The target was a PAS domain-containing protein.

Target sequence: MSVIEVSEEIRRNFHLFWDNFPSAVTLVYKDRTIVEANTVALQQGYPVGTKCVELGEKKHHAGCRANVALREKKGVREVGYYDFLDKVIDGYWVPLAGSEDLYVHFGIDITDYAADRMFPAKAGSECDSCSCSCG

Starting nanobody, numbered sequentially along the chain: QVQLQESGGGLVQPGGSLRLSCAASGFTIGNAYMYWVRQAPEKGLEWVSVIRRSSGSTYYADSVKGRFTVSRDNAKNTLYLQMNSLKPEDAAQYYCAKVTYDDKNRLHSVRGQGTQVTVSS

Co-folded model of the target and the binder:
């Protein structure tokens, strides 16, 4: 059982910058535990203290981007179609500067603006090898 | 020793009501994020509601808004979930959970053993 430490300063600054953001934003530890959630994320049911992989239904493949973001120490953006939502999401995984273990994750629903090619004629073939299924 | 014990589950008809209780010991519930989550067979955990430690603001899953109300009684150190207008899709094991940070900024997450809600005609 790993110990998760998140300084009070980081937690406070997360809420300072993100609580009024109009989409769900989570602060996530490298083991995929949600350690903070902004107002919209709380409203949408992101339970702090729970690993993303225990939530919802199967096939949340876009979560693999978190591993890339943490390893590369760079923000990652990936636009994808999520068939269980029937939505196109502009997703972001943003590691905290100076941290090896924490990233901010959010997605922006861009379904109404998405080009027809974003909706697959054949669903579900892109990132199916990923085990990190949330965020 | 931090413990959470849920009670109040049972069998109810569609449209009926139940009140779940979560008795807390070893901490003061007003100082923690308190959650209700649920799990139906062969499904992952689904968040139901939360009450924030600082503001006491309450938030609900869209599937239960207007039907469920979370509240707390600090004198009894107990969290409640009032469930009205119950539907078959509300049938699940319901868990109370707490999340807090200690004085070394370490995350602590504790969940009870749950109470079963069954909705059938």
């Amino acid at each position: 059982m790993s110990v998760i430490e998140v300084s009070e300063e980081i937690r406070r600054n997360f809420h300072l910058f993100w609580d009024n953001f109009p989409s769900a934003v989570t602060l996530v530890y490298k083991d995929r535990t949600i350690v903070e959630a902004n107002t919209v994320a709380l409203q949408q049911g992101y339970p702090v203290g729970t690993k993303c992989v225990e939530l919802g239904e199967k096939k949340h493949h876009a979560g693999c981007r978190a591993n890339v973001a943490l390893r590369e120490k760079k923000g990652v953006r990936e636009v994808g179609y999520y068939d269980f939502l029937d939505k196109v999401i502009d997703g972001y995984w943003v590691p905290l500067a100076g941290s090896e273990d924490l990233y901010v994750h959010f997605g922006i629903d861009i379904t109404d603006y998405a080009a027809d090619r974003m909706f697959p004629a054949k669903a579900g073939s892109e990132c199916d090898s990923c085990s990190c299924s949330c965020g | 020793q931090v413990q959470l014990q849920e009670s109040g589950g049972g069998l109810v008809q569609p449209g009926g009501s139940l009140r779940l209780s979560c008795a807390a010991s070893g901490f003061t519930i007003g100082n923690a994020y308190m959650y209700w989550v649920r799990q139906a067979p062969e499904k992952g955990l689904e968040w139901v509601s939360v009450i924030r430690r600082s503001s006491g603001s309450t938030y609900y899953a869209d599937s239960v808004k207007g039907r469920f109300t979370v509240s707390r009684d600090n004198a009894k150190n107990t969290l409640y979930l009032q469930m009205n207008s119950l539907k078959p899709e509300d049938a699940a094991q319901y868990y109370c959970a707490k999340v807090t940070y200690d004085d070394k900024n370490r995350l602590h997450s504790v969940r009870g053993q749950g109470t079963q809600v069954t909705v059938s005609s």

All structures and outcomes described here were predicted by computer, and none was checked by experiment.

## Variant 1: Tyr101Leu

Leucine replaced Tyr101 in the binder's CDR3 loop. The tyrosine lay against target Val6 and Arg11 and hydrogen-bonded to the backbone of target Val35. Should this swap be adopted, the target was predicted to be held far more weakly than by the starting design, which served as the first reference. No reliable binding arrangement emerged. Leucine has neither the ring nor the hydroxyl, so it probably could not bridge the same residues.

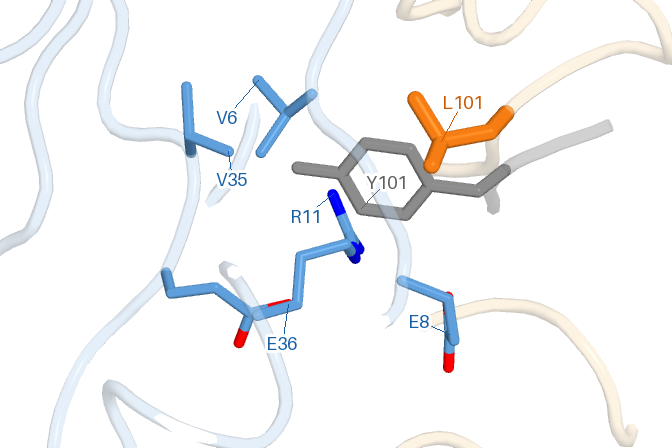
Tyr101Leu, with the old side chain in gray, the new one in orange and target residues, including Val6, Arg11 and Val35, in blue. Only one of the repeated predictions is pictured each time, with dashes for its possible hydrogen bonds; the text follows the consensus of the predictions, so the two can differ.

## Variant 2: Asn105Phe

Asn105, also in CDR3, shared a backbone hydrogen bond with target Val6, touched Val6 and Ser7, and hydrogen-bonded to Arg11. If phenylalanine were put here, predicted binding would be severely compromised. The binder could not be placed with confidence. A large nonpolar ring presumably suited this closely fitted, polar site poorly.

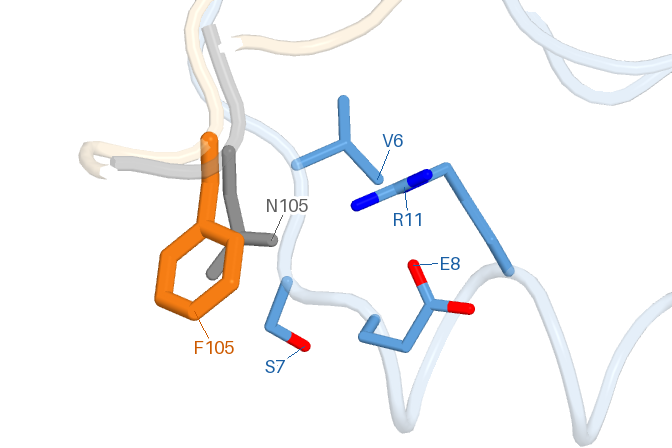
Asn105Phe with target Val6, Ser7, Glu8 and Arg11.

## Variant 3: Tyr101Gln

Glutamine took the place of the tyrosine that spanned target Val6, Arg11 and Val35. In this binder, the swap reduced predicted binding. Gln101 still touched target Arg11 and hydrogen-bonded to it, to Glu8 and to the Val6 backbone. However, the bond to Val35 disappeared, as did the one from binder Asn105 to target Arg11. New contacts, including a salt bridge from binder Arg53 to target Glu8, apparently did not repay these losses.

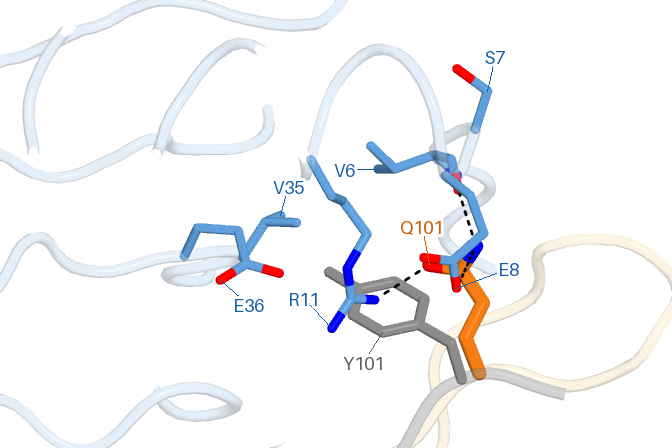
Tyr101Gln among target residues including Val6, Glu8, Arg11 and Val35.

## Variant 4: Tyr35Trp

Tyr35 of CDR1 rested on target Pro47 and Val48 and hydrogen-bonded to the Val48 backbone. Should tryptophan be adopted, the target was expected to be held about equally tightly, so the reference stood. Trp35 kept both packing contacts without the hydrogen bond, suggesting that this bond was dispensable when a larger ring covered the loop.

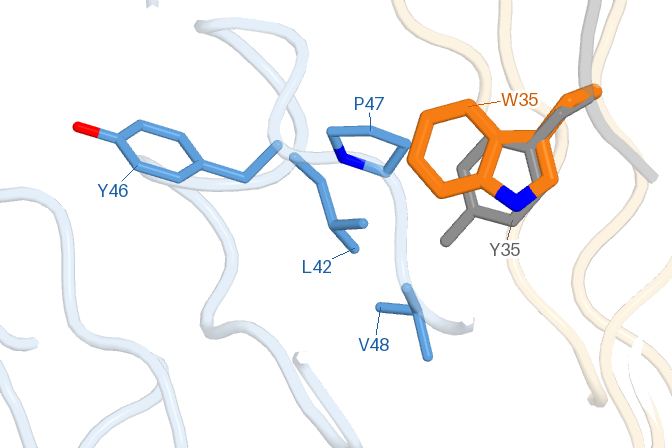
Tyr35Trp with target Leu42, Tyr46, Pro47 and Val48.

## Variant 5: Val50Lys

Val50 of CDR2 only grazed target Leu42. If it were changed to lysine, modelled binding would be greatly impaired. No dependable complex was obtained. A long, charged side chain may have been hard to accommodate beside the hydrophobic leucine, even though the valine had made little contact.

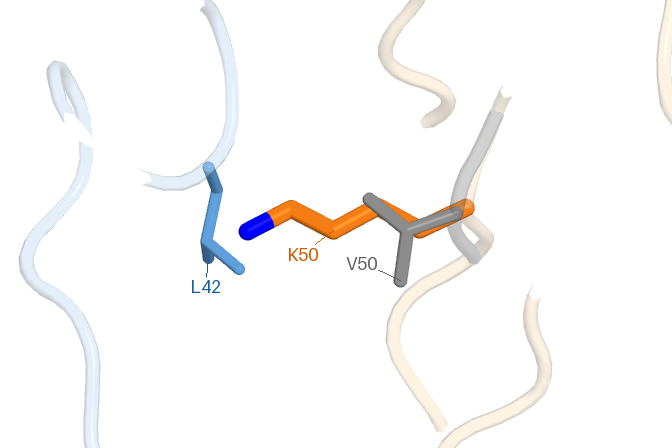
Val50Lys laid onto the reference pose, with target Leu42.

## Variant 6: Tyr59Leu

Tyr59 of CDR2 leaned on a target helix at Thr39, Leu42 and Gln43. Leucine here left predicted binding essentially unaltered and was not kept. It still reached Leu42 and Gln43 but missed Thr39, and binder Arg52 lost its salt bridge to target Asp19. A smaller hydrophobic side chain seemed sufficient against this helix.

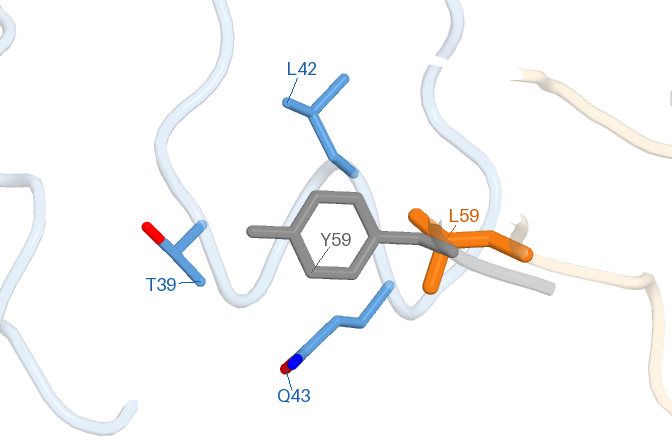
Tyr59Leu with target Thr39, Leu42 and Gln43.

## Variant 7: Tyr101Ile

Isoleucine replaced the CDR3 tyrosine that met target Val6, Arg11 and Val35. Should this swap be made, a far weaker hold on the target was predicted. As with leucine, the binder's placement was uncertain, implying that hydrophobic character alone could not substitute for tyrosine.

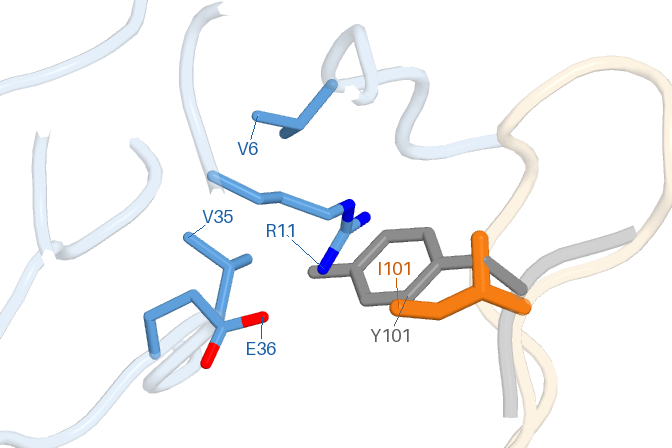
Tyr101Ile with target Val6, Arg11, Val35 and Glu36.

## Variant 8: Leu107Tyr

Leu107 of CDR3 packed against target Ile4, a strand residue, and their backbones were hydrogen-bonded. If tyrosine were introduced, predicted binding would be compromised. The resulting structure was too uncertain to assign contacts, but the larger ring may have crowded the backbone pairing.

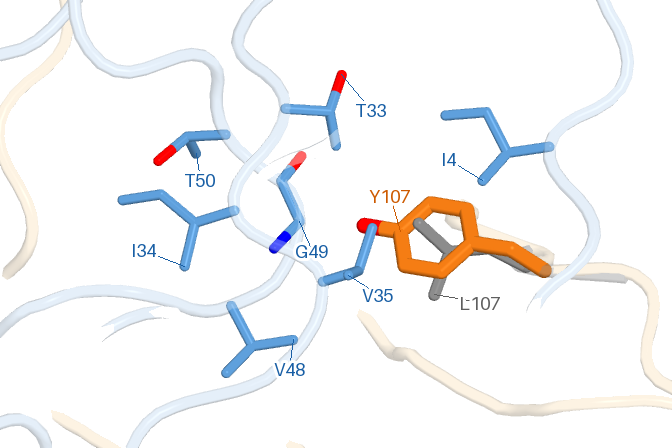
Leu107Tyr among target residues including Ile4, Thr33, Val35 and Gly49.

## Variant 9: Asn105Val

Valine replaced the binder asparagine that engaged target Val6, Ser7 and Arg11. This swap lowered computed binding, and no trustworthy arrangement was found. Like phenylalanine, valine cannot form side-chain hydrogen bonds, so lost polarity was a likelier common cause than size alone.

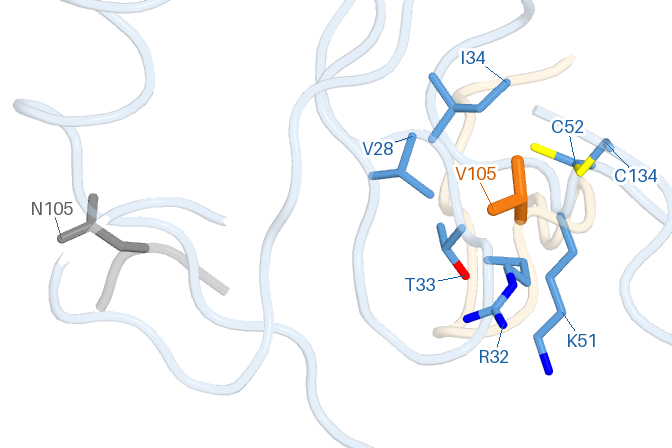
Asn105Val laid onto the reference pose, with target residues including Arg32, Thr33, Ile34 and Lys51.

## Variant 10: Tyr35Arg

Arginine replaced the CDR1 tyrosine that covered target Pro47 and Val48. Should it be adopted, the target was predicted to be held about as tightly, and the reference was again unchanged. Arg35 kept the Pro47 contact and the bond to the Val48 backbone, trading packing on Val48 for a hydrogen bond to target Thr50. The position appeared to accept quite different large side chains, all of which reached Pro47.

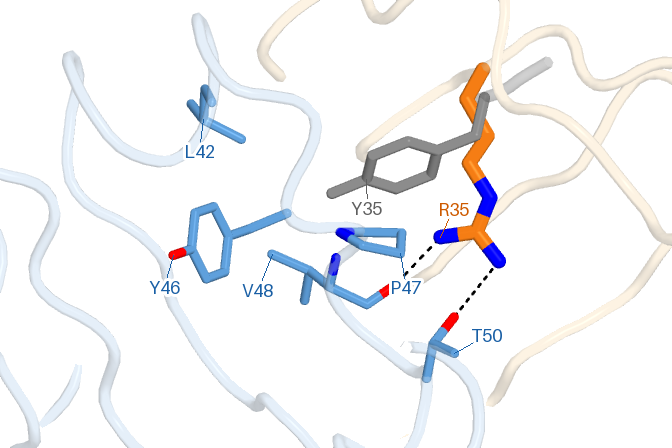
Tyr35Arg among target residues including Pro47, Val48 and Thr50.

## Variant 11: Tyr101Arg

Binder Tyr101, which lay on target Val6 and Arg11 and bonded to Val35, became arginine. If this swap were made, predicted binding would suffer greatly. The binder found no convincing position. Besides removing the ring, the swap probably brought a positive charge close to that of target Arg11.

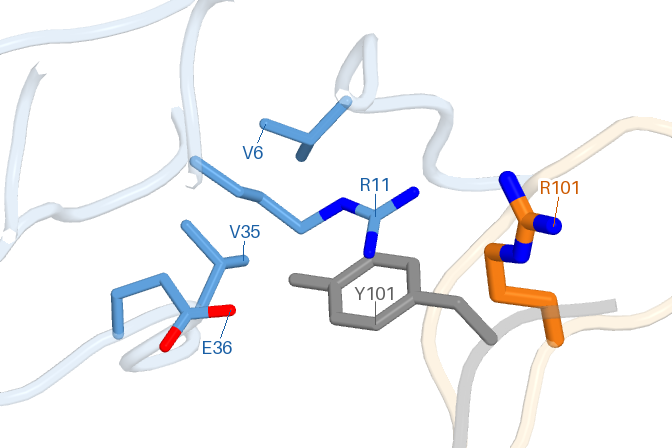
Tyr101Arg with target Val6, Arg11, Val35 and Glu36.

## Variant 12: Ser109Tyr

Ser109 of CDR3 touched target Gly49 and hydrogen-bonded to its backbone. In this binder, tyrosine did not appreciably alter modelled binding, so serine stayed. Tyr109 lost the hydrogen bond but spread across target Gly49 and Thr50, and the two effects may have cancelled.

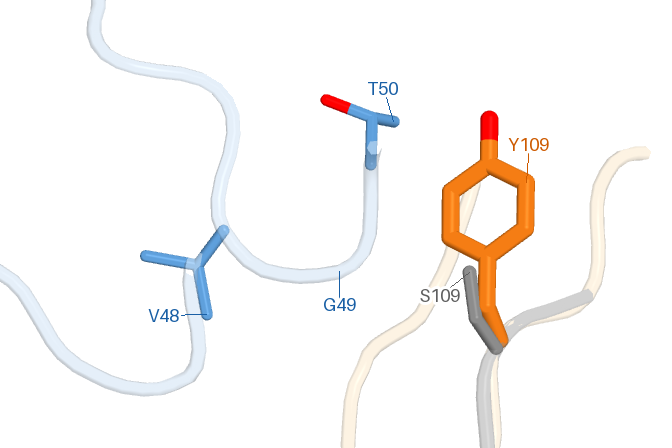
Ser109Tyr with target Val48, Gly49 and Thr50.

## Variant 13: Val99Ala

Val99, near the start of CDR3, sat against target Val48 and Gly49. Should alanine be adopted, the target was predicted to be held more tightly, and this variant became the reference. Ala99 touched only Val48. Elsewhere, binder Leu107 reached target Val35 and framework Leu45 reached target Glu54, while binder Tyr35 stopped packing against target Val48 and binder Arg52 lost its salt bridge. The smaller side chain may have let the surfaces settle together more comfortably.

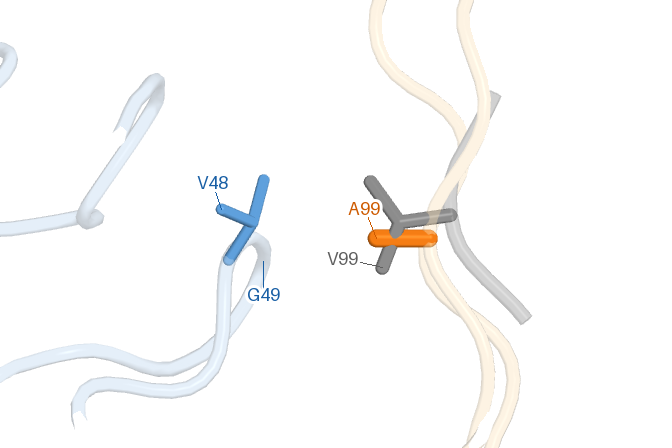
Val99Ala with target Val48 and Gly49.

## Variant 14: Tyr101Glu

In the new reference, Tyr101 still contacted target Val6, Arg11 and Val35. If it were swapped for glutamate, predicted binding would be weakened. The binder shifted, with Glu101 hydrogen-bonding to target Ser2 and touching Ile4, and framework Leu45 lost contacts. Although opposite in charge to target Arg11, glutamate did not pair with it, suggesting that tyrosine's shape and reach mattered more than charge.

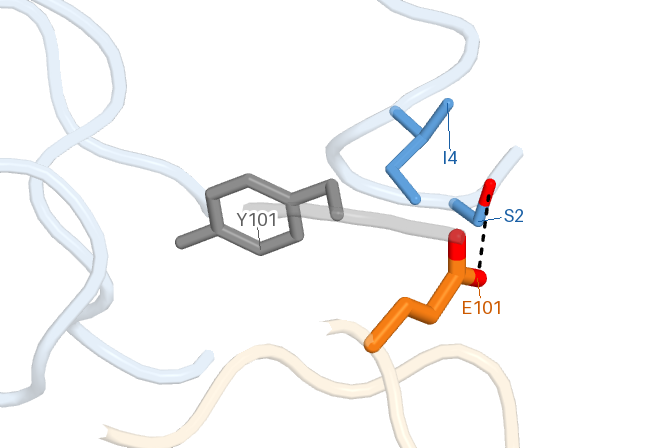
Tyr101Glu with target Ser2 and Ile4, the reference binder being laid onto the new pose.

## Variant 15: Asn105Ile

Binder Asn105 now touched target Ser7 and retained its hydrogen bonds to Val6 and Arg11. Isoleucine at this position reduced predicted binding. It made no consistent contact with the target, and gains at binder Tyr33 and Tyr35 did not compensate. Losing even the backbone bond suggested that asparagine's polar side chain helped to hold this part of CDR3 in place.

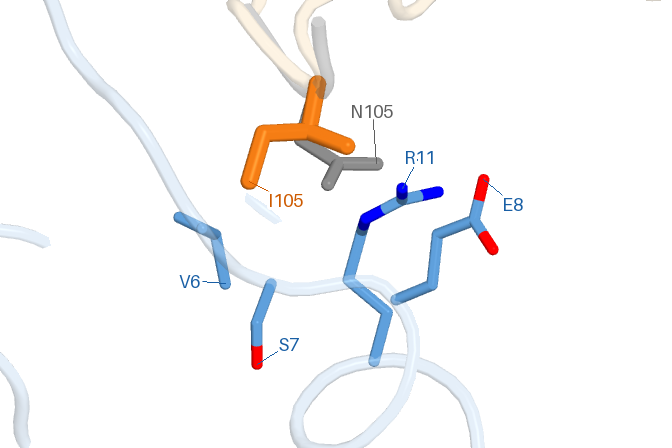
Asn105Ile with target Val6, Ser7, Glu8 and Arg11.

## Variant 16: Thr100Ser

Thr100 of CDR3 had no persistent contact with the target. Should serine be adopted, a tighter hold was predicted, so the swap joined Val99Ala in the reference. Ser100 also lacked a lasting contact, leaving no direct explanation. However, binder Tyr33 gained a hydrogen bond to target Glu36, and both it and binder Tyr35 now packed against target Val48, while the packing of framework Leu45 on target Glu54 lapsed. Removing a methyl group perhaps allowed the neighbouring loops to adjust.

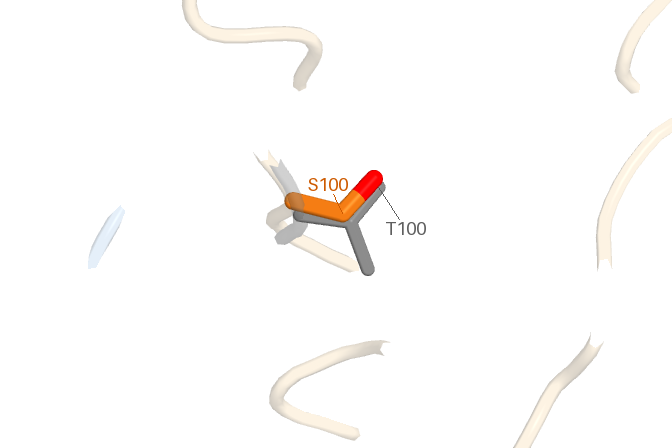
Thr100Ser, with no target residue near enough to be drawn.

## Variant 17: Tyr33Phe

Tyr33 of CDR1 now hydrogen-bonded to target Glu36 and lay against Leu42 and Val48. If it were changed to phenylalanine, computed binding would be compromised, so tyrosine was retained. Phe33 merely brushed Leu42. Because the two residues differ only by a hydroxyl, that group probably both supplied the bond and positioned the ring for packing.

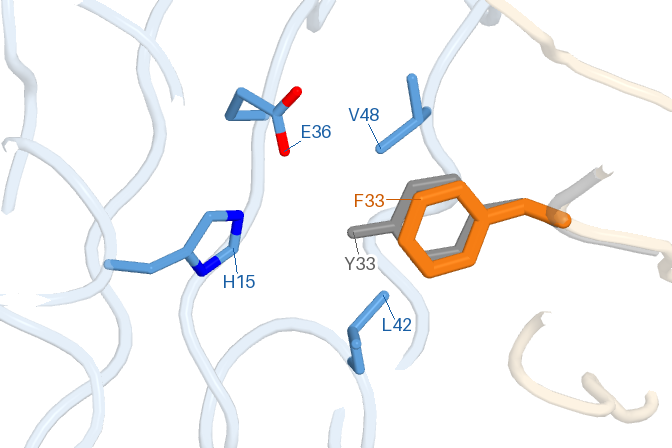
Tyr33Phe with target His15, Glu36, Leu42 and Val48.

## Variant 18: Arg53Pro

Arg53 of CDR2 lay near target Arg11, both being positively charged. In this binder, proline boosted predicted binding and was carried forward. Pro53 made no stable target contact. Binder Tyr59 regained target Thr39, while binder Tyr35 and Trp47 lost packing on target Val48 and Pro47, respectively. Relief of charge repulsion was a likely cause, although proline's effect on loop shape could not be separated from it.

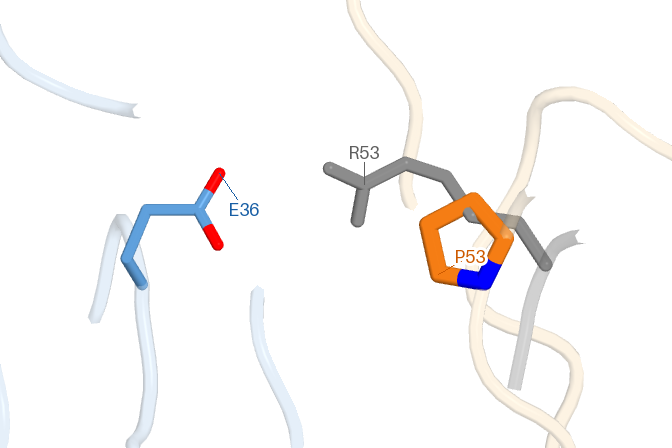
Arg53Pro with target Glu36.

## The resulting design

The best design carried Val99Ala/Thr100Ser/Arg53Pro. It was predicted to bind far better than the starting nanobody, with a confidently modelled interface.

Final sequence: QVQLQESGGGLVQPGGSLRLSCAASGFTIGNAYMYWVRQAPEKGLEWVSVIRPSSGSTYYADSVKGRFTVSRDNAKNTLYLQMNSLKPEDAAQYYCAKASYDDKNRLHSVRGQGTQVTVSS

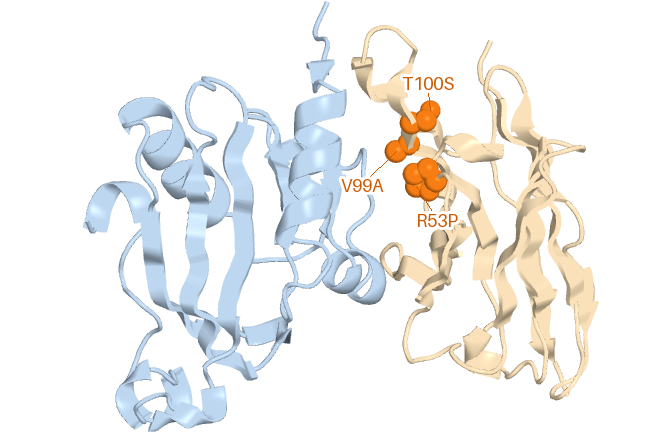
The final complex, with the target in pale blue, the binder in pale orange and the side chains that differ from the start as orange spheres.

The predictions favored a CDR3 fitted along the target's N-terminal segment. Binder Tyr101 supplied a ring against target Val6 and Arg11 and a hydrogen bond to Val35, which no aliphatic, polar or charged replacement tested could match. Binder position 105 preferred small, polar asparagine to hydrophobic residues, and position 107 preferred leucine to the bulkier tyrosine beside target Ile4. In CDR1, position 33 favored a tyrosine with its hydroxyl available to target Glu36.

Binder positions 35, 59 and 109 were more tolerant, accepting replacements that preserved contact with target Pro47, Leu42 and Gly49, respectively. Binder Trp47, Arg52 and Arg106 also contributed contacts, with Arg52 again salt-bridged to target Asp19 in the final design, but they were never varied.

Around these contacts, the predictions favored small side chains at binder positions 99 and 100, and uncharged proline over arginine at 53. They argued against lysine at binder position 50, beside target Leu42, and against placing positive charge near target Arg11.